The target is a NifU N-terminal domain-containing protein of the NIF system for FeS cluster assembly, from Pseudomonadota.

Target sequence: MNQRDAFYDNTHVMKDSRMSDGFTVEQTSKSNGMWLKLFSRLDPEGRTEVHYHVHGCPHLIAITSMAIRDTQKKSIQELETLDIKKYAKIIDLPKNKKRPSFFVGRCFKRMYKAFQEGLILWNFQLQIMRSKDLKQIF

Starting design, a minibinder: QELSPSERNQEVARRIAKRILEDDEDDDDDDAGDEHVRIAFFFSAETLRAAGLPVAAAASYSFYYYRN

Predicted structure:
Amino acid sequence: MNQRDAFYDNTHVMKDSRMSDGFTVEQTSKSNGMWLKLFSRLDPEGRTEVHYHVHGCPHLIAITSMAIRDTQKKSIQELETLDIKKYAKIIDLPKNKKRPSFFVGRCFKRMYKAFQEGLILWNFQLQIMRSKDLKQIF
Amino acid sequence: QELSPSERNQEVARRIAKRILEDDEDDDDDDAGDEHVRIAFFFSAETLRAAGLPVAAAASYSFYYYRN
Repeated sequence: MNQRDAFYDNTHVMKDSRMSDGFTVEQTSKSNGMWLKLFSRLDPEGRTEVHYHVHGCPHLIAITSMAIRDTQKKSIQELETLDIKKYAKIIDLPKNKKRPSFFVGRCFKRMYKAFQEGLILWNFQLQIMRSKDLKQIF
Repeated sequence: QELSPSERNQEVARRIAKRILEDDEDDDDDDAGDEHVRIAFFFSAETLRAAGLPVAAAASYSFYYYRN
């Protein structure tokens, strides 16, 4: 996606708020007028599917759109190296306006960690519920 | 050790939130001062059924972290 198309692409905007298996990461900075919510799951083949809602300046929207596109149909490990700063460069984000880039970066890193925790938590919780009492988690 | 099952799940969720919300850097970190983060996990009845768990126990659990 080129710079201009990123401002108008809505291919992966979340259009149905119903969620089955998966997770959401919602992040808000009211003082900076930024809001981002990621709706994330794995398809049956273990590949990522990510949709989103975003509110903020055009730079925030464009960076999010490009990052979202690059998170589709990936393994979780492929998400570890997602580089949000490259999208900021593509849209010529002003040097003194780094907040949208940092904001998106934190949200997608949290999504990556949530993918990892979701798989571990799901398997770990099932093992706890079936095999032993792990009250030591507290 | 008097924590109920619900309270134990909340404590597990809190520890998971801490791991997810851990930042390992920021050159200009004043941007995160008023950041609210909410993370929720959802498990469908189909997933719970396939795992041999009661569908009546179908649940999401979520945790919330506020960065000042």

All structures and binding effects here are computed, not measured, and could be mistaken.

Should the binder carrying I39E and G52A be considered a predicted gain-of-binding candidate? No, it is predicted to lose heavily, and the starting design remains the incumbent. Ile39, in the binder's first strand, rests against the target's Val25, while Gly52 lies in a loop with no lasting target contact. The candidate cannot be placed on the target reliably. A charge may be poorly suited to a spot beside valine, though the loop mutation could also contribute.

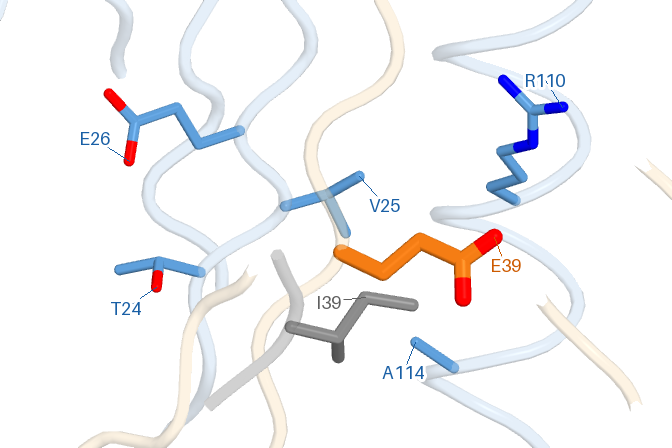
I39E near the target's Thr24, Val25 and Glu26, overlaid on the earlier pose, with the old side chain gray, the new one orange and target residues blue. Here and below, any dashes link polar atoms that lie close in one sampled model; the discussion ignores those that don't recur across predictions.

With I16M and A58P, which word fits the predicted binding: stronger or weaker? Stronger, and this candidate becomes the incumbent. In the binder's first helix, Met16 lies against the target's Glu117 just as Ile16 did, and loop position 58 stays clear of the target. Elsewhere, binder Glu46 gains a salt bridge to target Lys132, while binder Ile39 slips off Val25. Flexible methionine may fit better, or proline may stiffen the loop, but their effects cannot be separated.

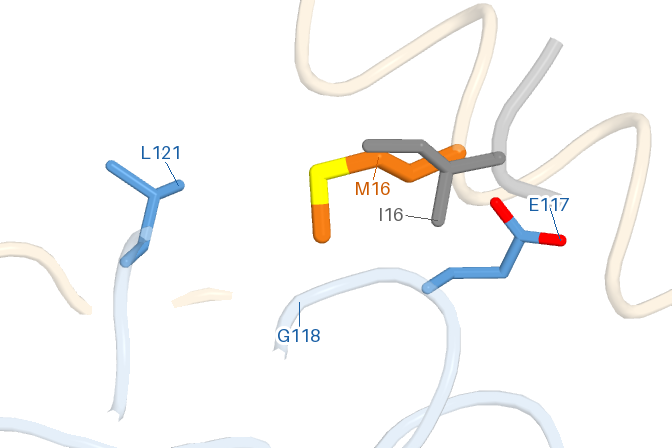
I16M beside the target's Glu117, Gly118 and Leu121.

True or false: with I39R and F42L, the binder is predicted to bind less well than the incumbent. True, far less well, so neither mutation is kept. In the incumbent's first strand, Ile39 only grazes the target's Thr24, but Phe42 spreads across target Met19 and Asp21 through Thr24, with a backbone hydrogen bond to Gly22. No dependable pose emerges for the candidate. Losing the broad ring and adding a charge at 39 are both plausible causes.

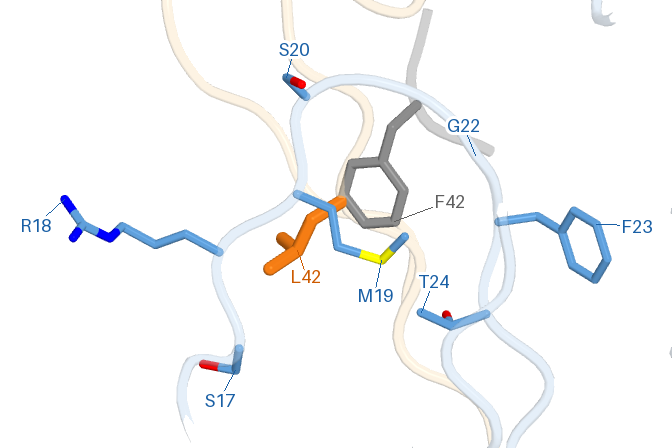
F42L overlaid on the earlier pose, near the target's Met19, Gly22, Phe23 and Thr24.

Do D34E and S44D weaken the predicted interaction? No, it tightens in the model, and both mutations enter the incumbent. Binder Asp34 only brushes the target's Thr28 through Ser31, whereas the longer Glu34 leans on Ser31 and makes a backbone hydrogen bond to Ser29. In another binder loop, Asp44 gives up serine's hydrogen bonds to target Asp21 and sits against that like charge. This looks unfavorable, so the gain may come from position 34 or from new backbone hydrogen bonds to the target's Asn32, Arg99 and Lys113.

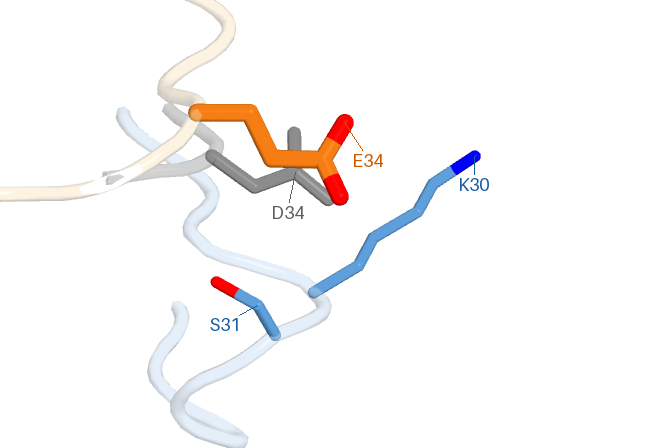
D34E beside the target's Lys30 and Ser31.

Can a candidate with D26E and E35K out-bind the incumbent in the model? No, it falls short and is set aside. Glu35, in the binder's first strand, forms salt bridges with the target's Arg106 and Arg110 and a hydrogen bond with Gln27. Lys35 loses these and merely skims Thr28. In the binder's acidic loop, Glu26 adds only a faint touch on target Arg106. Reversing a charge that faces arginines is the likelier cause.

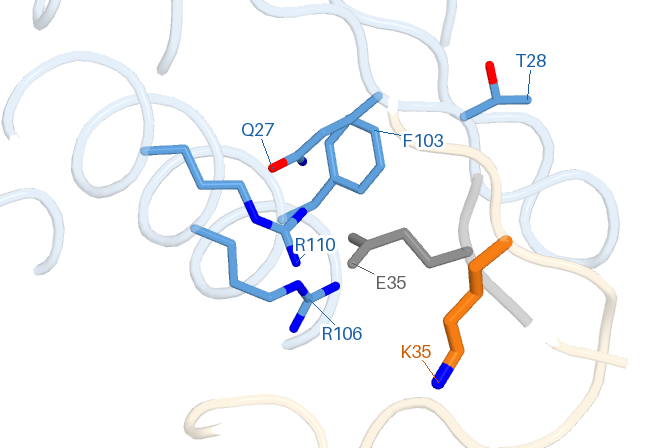
E35K near the target's Gln27, Arg106 and Arg110.

Do I20D and L53S count as a predicted gain of binding? No, the predicted loss is large, and the incumbent stands. Ile20, in the binder's first helix, nestles among the target's Arg110, Lys113, Ala114 and Glu117. Asp20 retains only a link to Arg110, now a salt bridge, and the binder settles in a different position. Loop residue 53 is away from the target either way. The site probably needs a nonpolar side chain against alanine and the hydrocarbon stems of its charged neighbors.

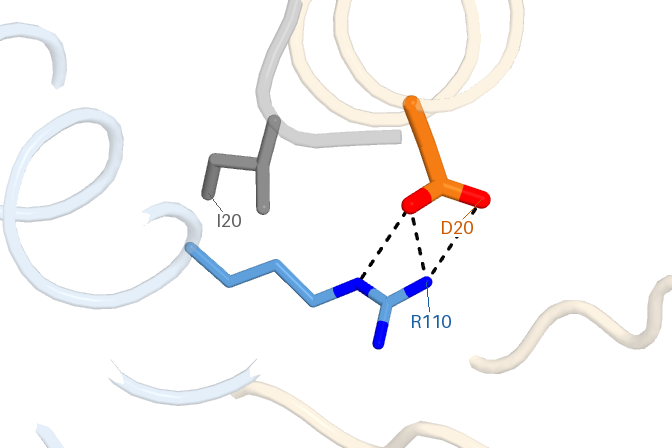
I20D beside the target's Arg110, with the old binder overlaid on the new pose.

Is predicted binding stronger or weaker with D29H and I39E? Much weaker, and both are discarded. Asp29, in the binder's acidic loop, lies against the target's Phe102 and pairs with Arg106, a salt bridge that mostly neutral histidine is unlikely to replace. The model finds no trustworthy pose. That is now so for three candidates with a charge at binder position 39. Since Ile39 hardly reaches target Thr24, it may matter more for supporting the binder's own strand.

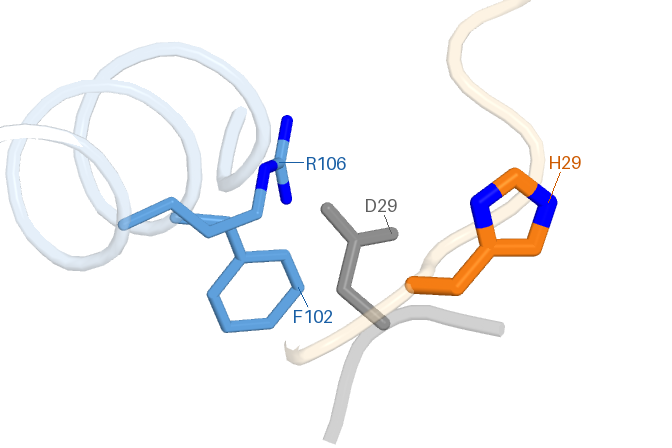
D29H near the target's Phe102 and Arg106.

True or false: F42L with A50I leaves the binder short of the incumbent's predicted affinity. True, by a wide margin, so nothing carries forward. Binder Leu42 keeps the backbone bond to target Gly22 and still touches Met19 and Asp21, but loses the ring's packing against Gly22 and Phe23. In the binder's second helix, Ile50 trades alanine's contact with target Trp122 for Gln125, Ile128 and Met129. A second loss involving F42L suggests that the ring matters, although neither candidate tests it alone.

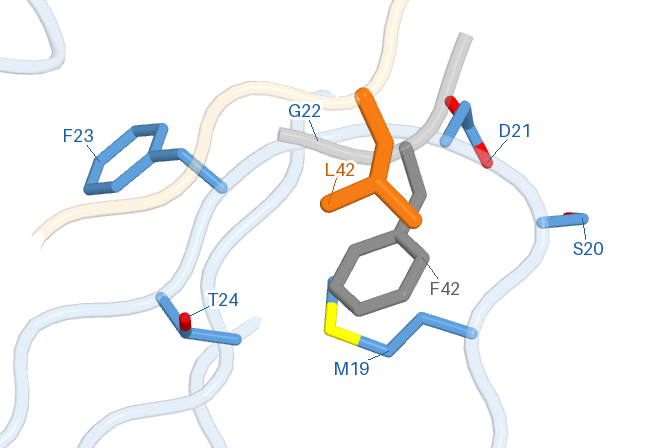
F42L against the target's Met19 through Thr24.

Are E34G and R67N expected to weaken the interaction? No, it is essentially unaffected in the prediction, and the incumbent stays. Binder Gly34 loses glutamate's contact with the target's Ser31 and the backbone bond to Ser29. In the binder's second strand, Asn67 removes a positive charge from the vicinity of target Arg110. A loss and a relief of repulsion may cancel, or neither position may matter much.

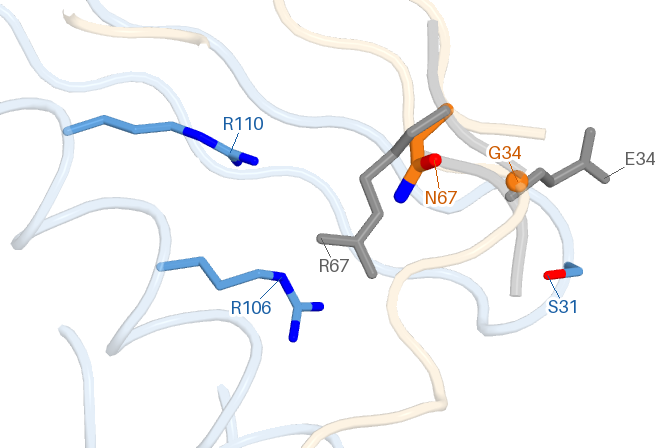
E34G and R67N with the target's Ser31, Arg106 and Arg110.

Is a candidate with D24E and V37I predicted to out-bind the incumbent? Yes, and it takes over. The acid at binder loop position 24 switches its salt bridge from the target's Lys109 to Arg110. In the first strand, Ile37 keeps valine's contact with that arginine while leaving target Gln27. Binder Asp27 and Asp31 also settle against target Phe102 and Arg99, respectively. Together, the longer acid and larger nonpolar group may suit Arg110's charged tip and greasy stem.

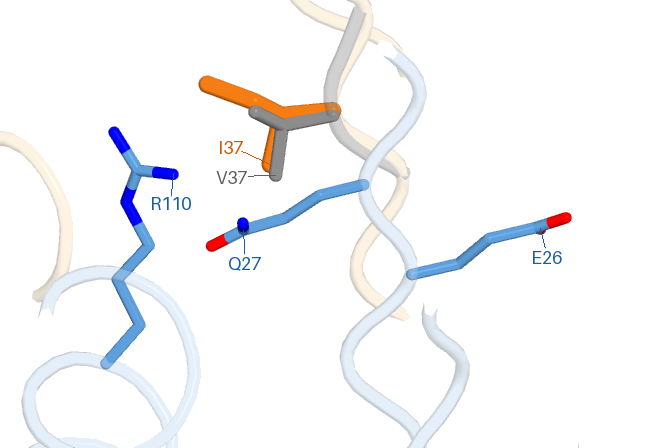
V37I near the target's Glu26, Gln27 and Arg110.

Should H36R with D44S be classed as gaining binding in the model? No, it loses binding, and both are dropped. Arg36, in the binder's first strand, preserves the backbone pairing with target Thr28 but loses histidine's contact with Lys30. Binder Ser44 restores hydrogen bonds to target Asp21 and adds a backbone bond to Ser20. Since that looks favorable, suspicion falls on placing arginine near lysine, especially as binder Glu34 also loses bonds to the backbone of target Lys30 and Ser31.

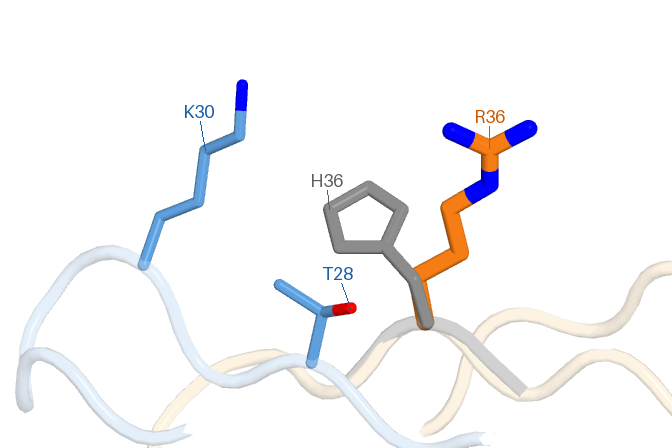
H36R beside the target's Thr28 and Lys30.

Which describes predicted binding with M16L and A40S, stronger or weaker? Far weaker, so the incumbent holds. Binder Leu16 touches the target's Glu117 and Leu121, as methionine does, and Ser40 keeps alanine's strand pairing with target Thr24. More distant contacts lapse, including binder Asp31 with target Arg99 and binder Glu34 with target Ser31. The contacts at the mutated sites do not explain a loss this large.

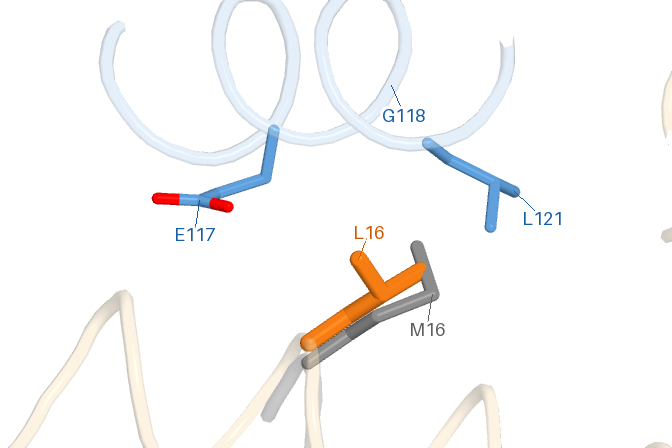
M16L beside the target's Glu117, Gly118 and Leu121.

True or false: with I20V and H36R, the binder is expected to trail the incumbent. True, it trails far behind and is not adopted. Binder Val20 still meets the target's Arg110, Lys113 and Ala114, but loses Glu117 and the backbone bond to Lys113. Binder Arg36 again gives up target Lys30. This loss exceeds the previous one involving H36R, hinting that position 20 needs isoleucine's full bulk, though Ser44 may have cushioned that candidate.

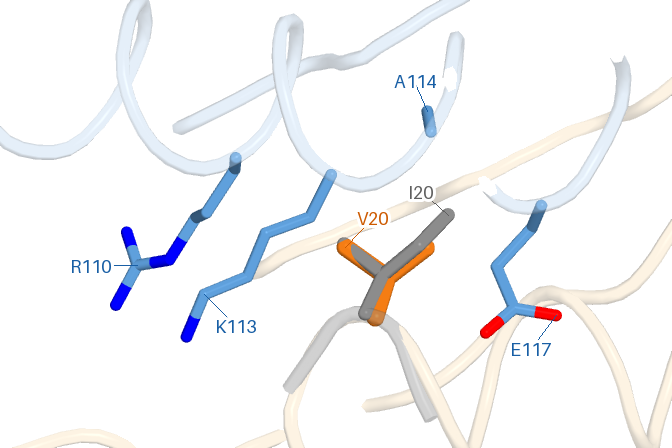
I20V among the target's Arg110, Lys113, Ala114 and Glu117.

Do R19M and E34Q weaken the modelled interaction? Yes, sharply, and neither is retained. Arg19, in the binder's first helix, forms a salt bridge with the target's Glu117. Met19 can only rest against Lys113, Ala114 and Glu117, and the binder moves on the target. Binder Gln34 loses glutamate's hydrogen bonds along target Ser29 to Ser31. Because glycine at 34 was tolerated alongside R67N, the missing salt bridge is the stronger suspect.

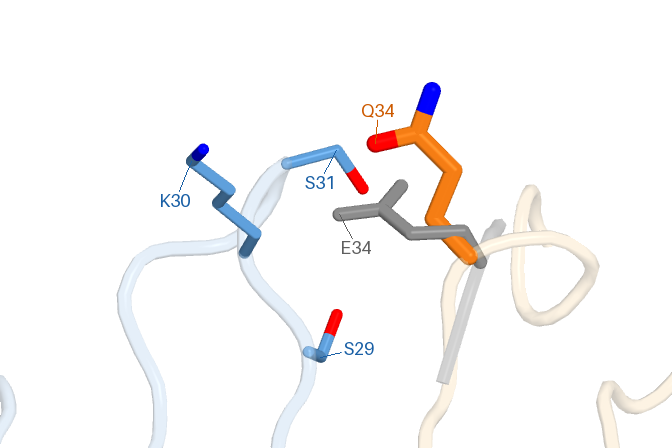
E34Q near the target's Ser29, Lys30 and Ser31.

Can F42D with A50D beat the incumbent's predicted binding? No, it falls far short, leaving the incumbent in place. Binder Asp42 keeps the backbone bond to target Gly22 and finds a salt bridge with Arg18, but abandons the ring's whole footprint from Met19 to Phe23. Binder Asp50 touches target Gln125, where alanine only brushed Trp122. As with leucine at 42, backbone pairing seems insufficient without the aromatic surface, though a charge at 50 may add to the cost.

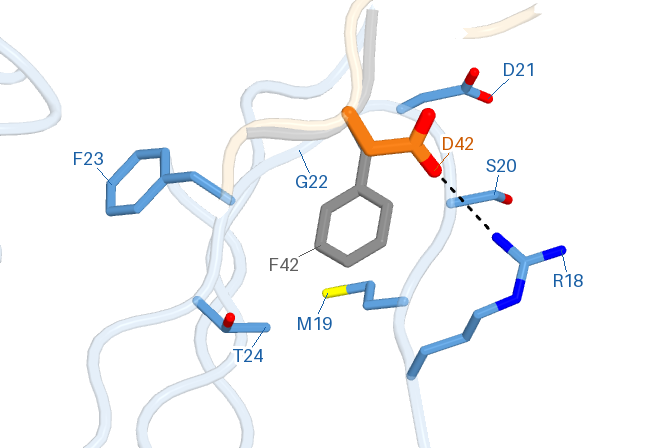
F42D near the target's Arg18, Met19, Gly22 and Phe23.

Do L21F and D27E make a predicted gain-of-binding candidate? No, predicted binding drops steeply, and the incumbent is unchanged. In the binder's first helix, Phe21 lies against the target's Arg110, as leucine did. In the acidic loop, Glu27 touches target Arg106 but loses aspartate's salt bridge to it and its contact with Phe102. Side-chain length may matter here as well as charge, or the bulkier ring at 21 may crowd the helix.

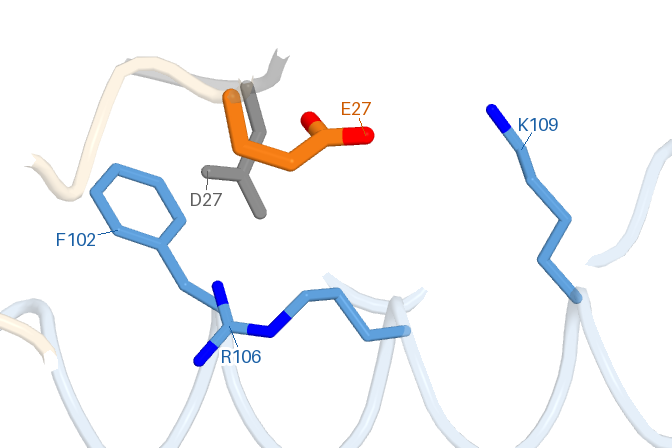
D27E near the target's Phe102, Arg106 and Lys109.

With R38Q and A51V, is predicted binding stronger or weaker? Neither; it is about equal, so the incumbent stays. Binder Gln38 keeps arginine's strand pairing with the target's Glu26, which runs through the backbone. In the second helix, Val51 extends alanine's contact with target Leu121 to Trp122 and makes a backbone bond to Gln125. Any benefit may be offset by binder Glu34 losing hydrogen bonds to target Lys30 and Ser31.

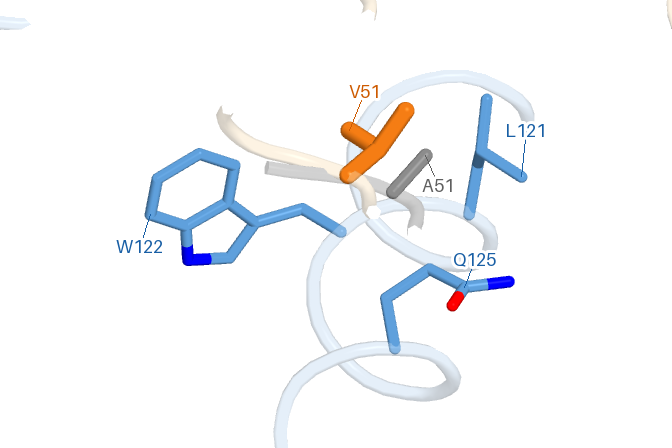
A51V beside the target's Leu121, Trp122 and Gln125.

The best design overall carries I16M, D24E, D34E, V37I, S44D and A58P. It has a confidently modelled interface and is predicted to bind far better than the starting design.

Final sequence: QELSPSERNQEVARRMAKRILEDEEDDDDDDAGEEHIRIAFFFDAETLRAAGLPVAAPASYSFYYYRN

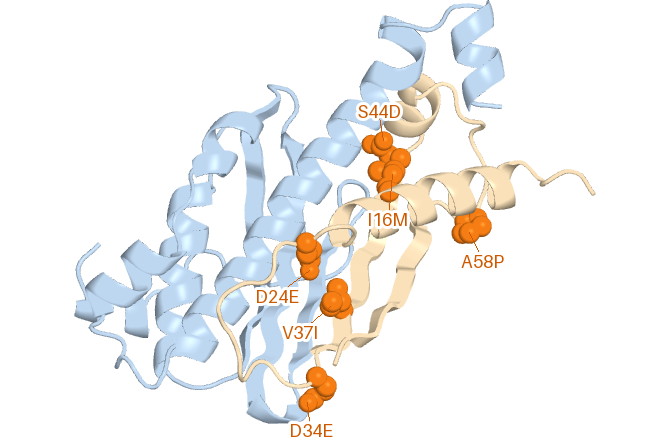
The final complex, with the target pale blue, the binder pale orange and the side chains that differ from the start as orange spheres.

For this target, the predictions favor a binder strand whose backbone, at positions 36, 38, 40 and 42, pairs with the target's Thr28, Glu26, Thr24 and Gly22. That strand does best with an aromatic ring at 42 covering target Met19 to Phe23, nonpolar residues at 37 and 39, and histidine rather than arginine at 36, near target Lys30.

On the binder's first helix, they favor isoleucine at 20 against target Arg110, Lys113, Ala114 and Glu117, arginine at 19 pairing with Glu117, and methionine at 16. The target's Arg106 and Arg110 call for acids: glutamate at binder positions 24 and 35, and aspartate at 27 and 29, which also touch target Phe102. Binder positions 34, 38, 51 and 67 appear more forgiving.

The predictions argue against a charge at binder position 39, a positive charge at 35, a smaller or charged residue at 20 or 42, and the loss of Arg19. Every candidate pairs two mutations, so these preferences are inferences, best supported where one position gives the same result with different partners.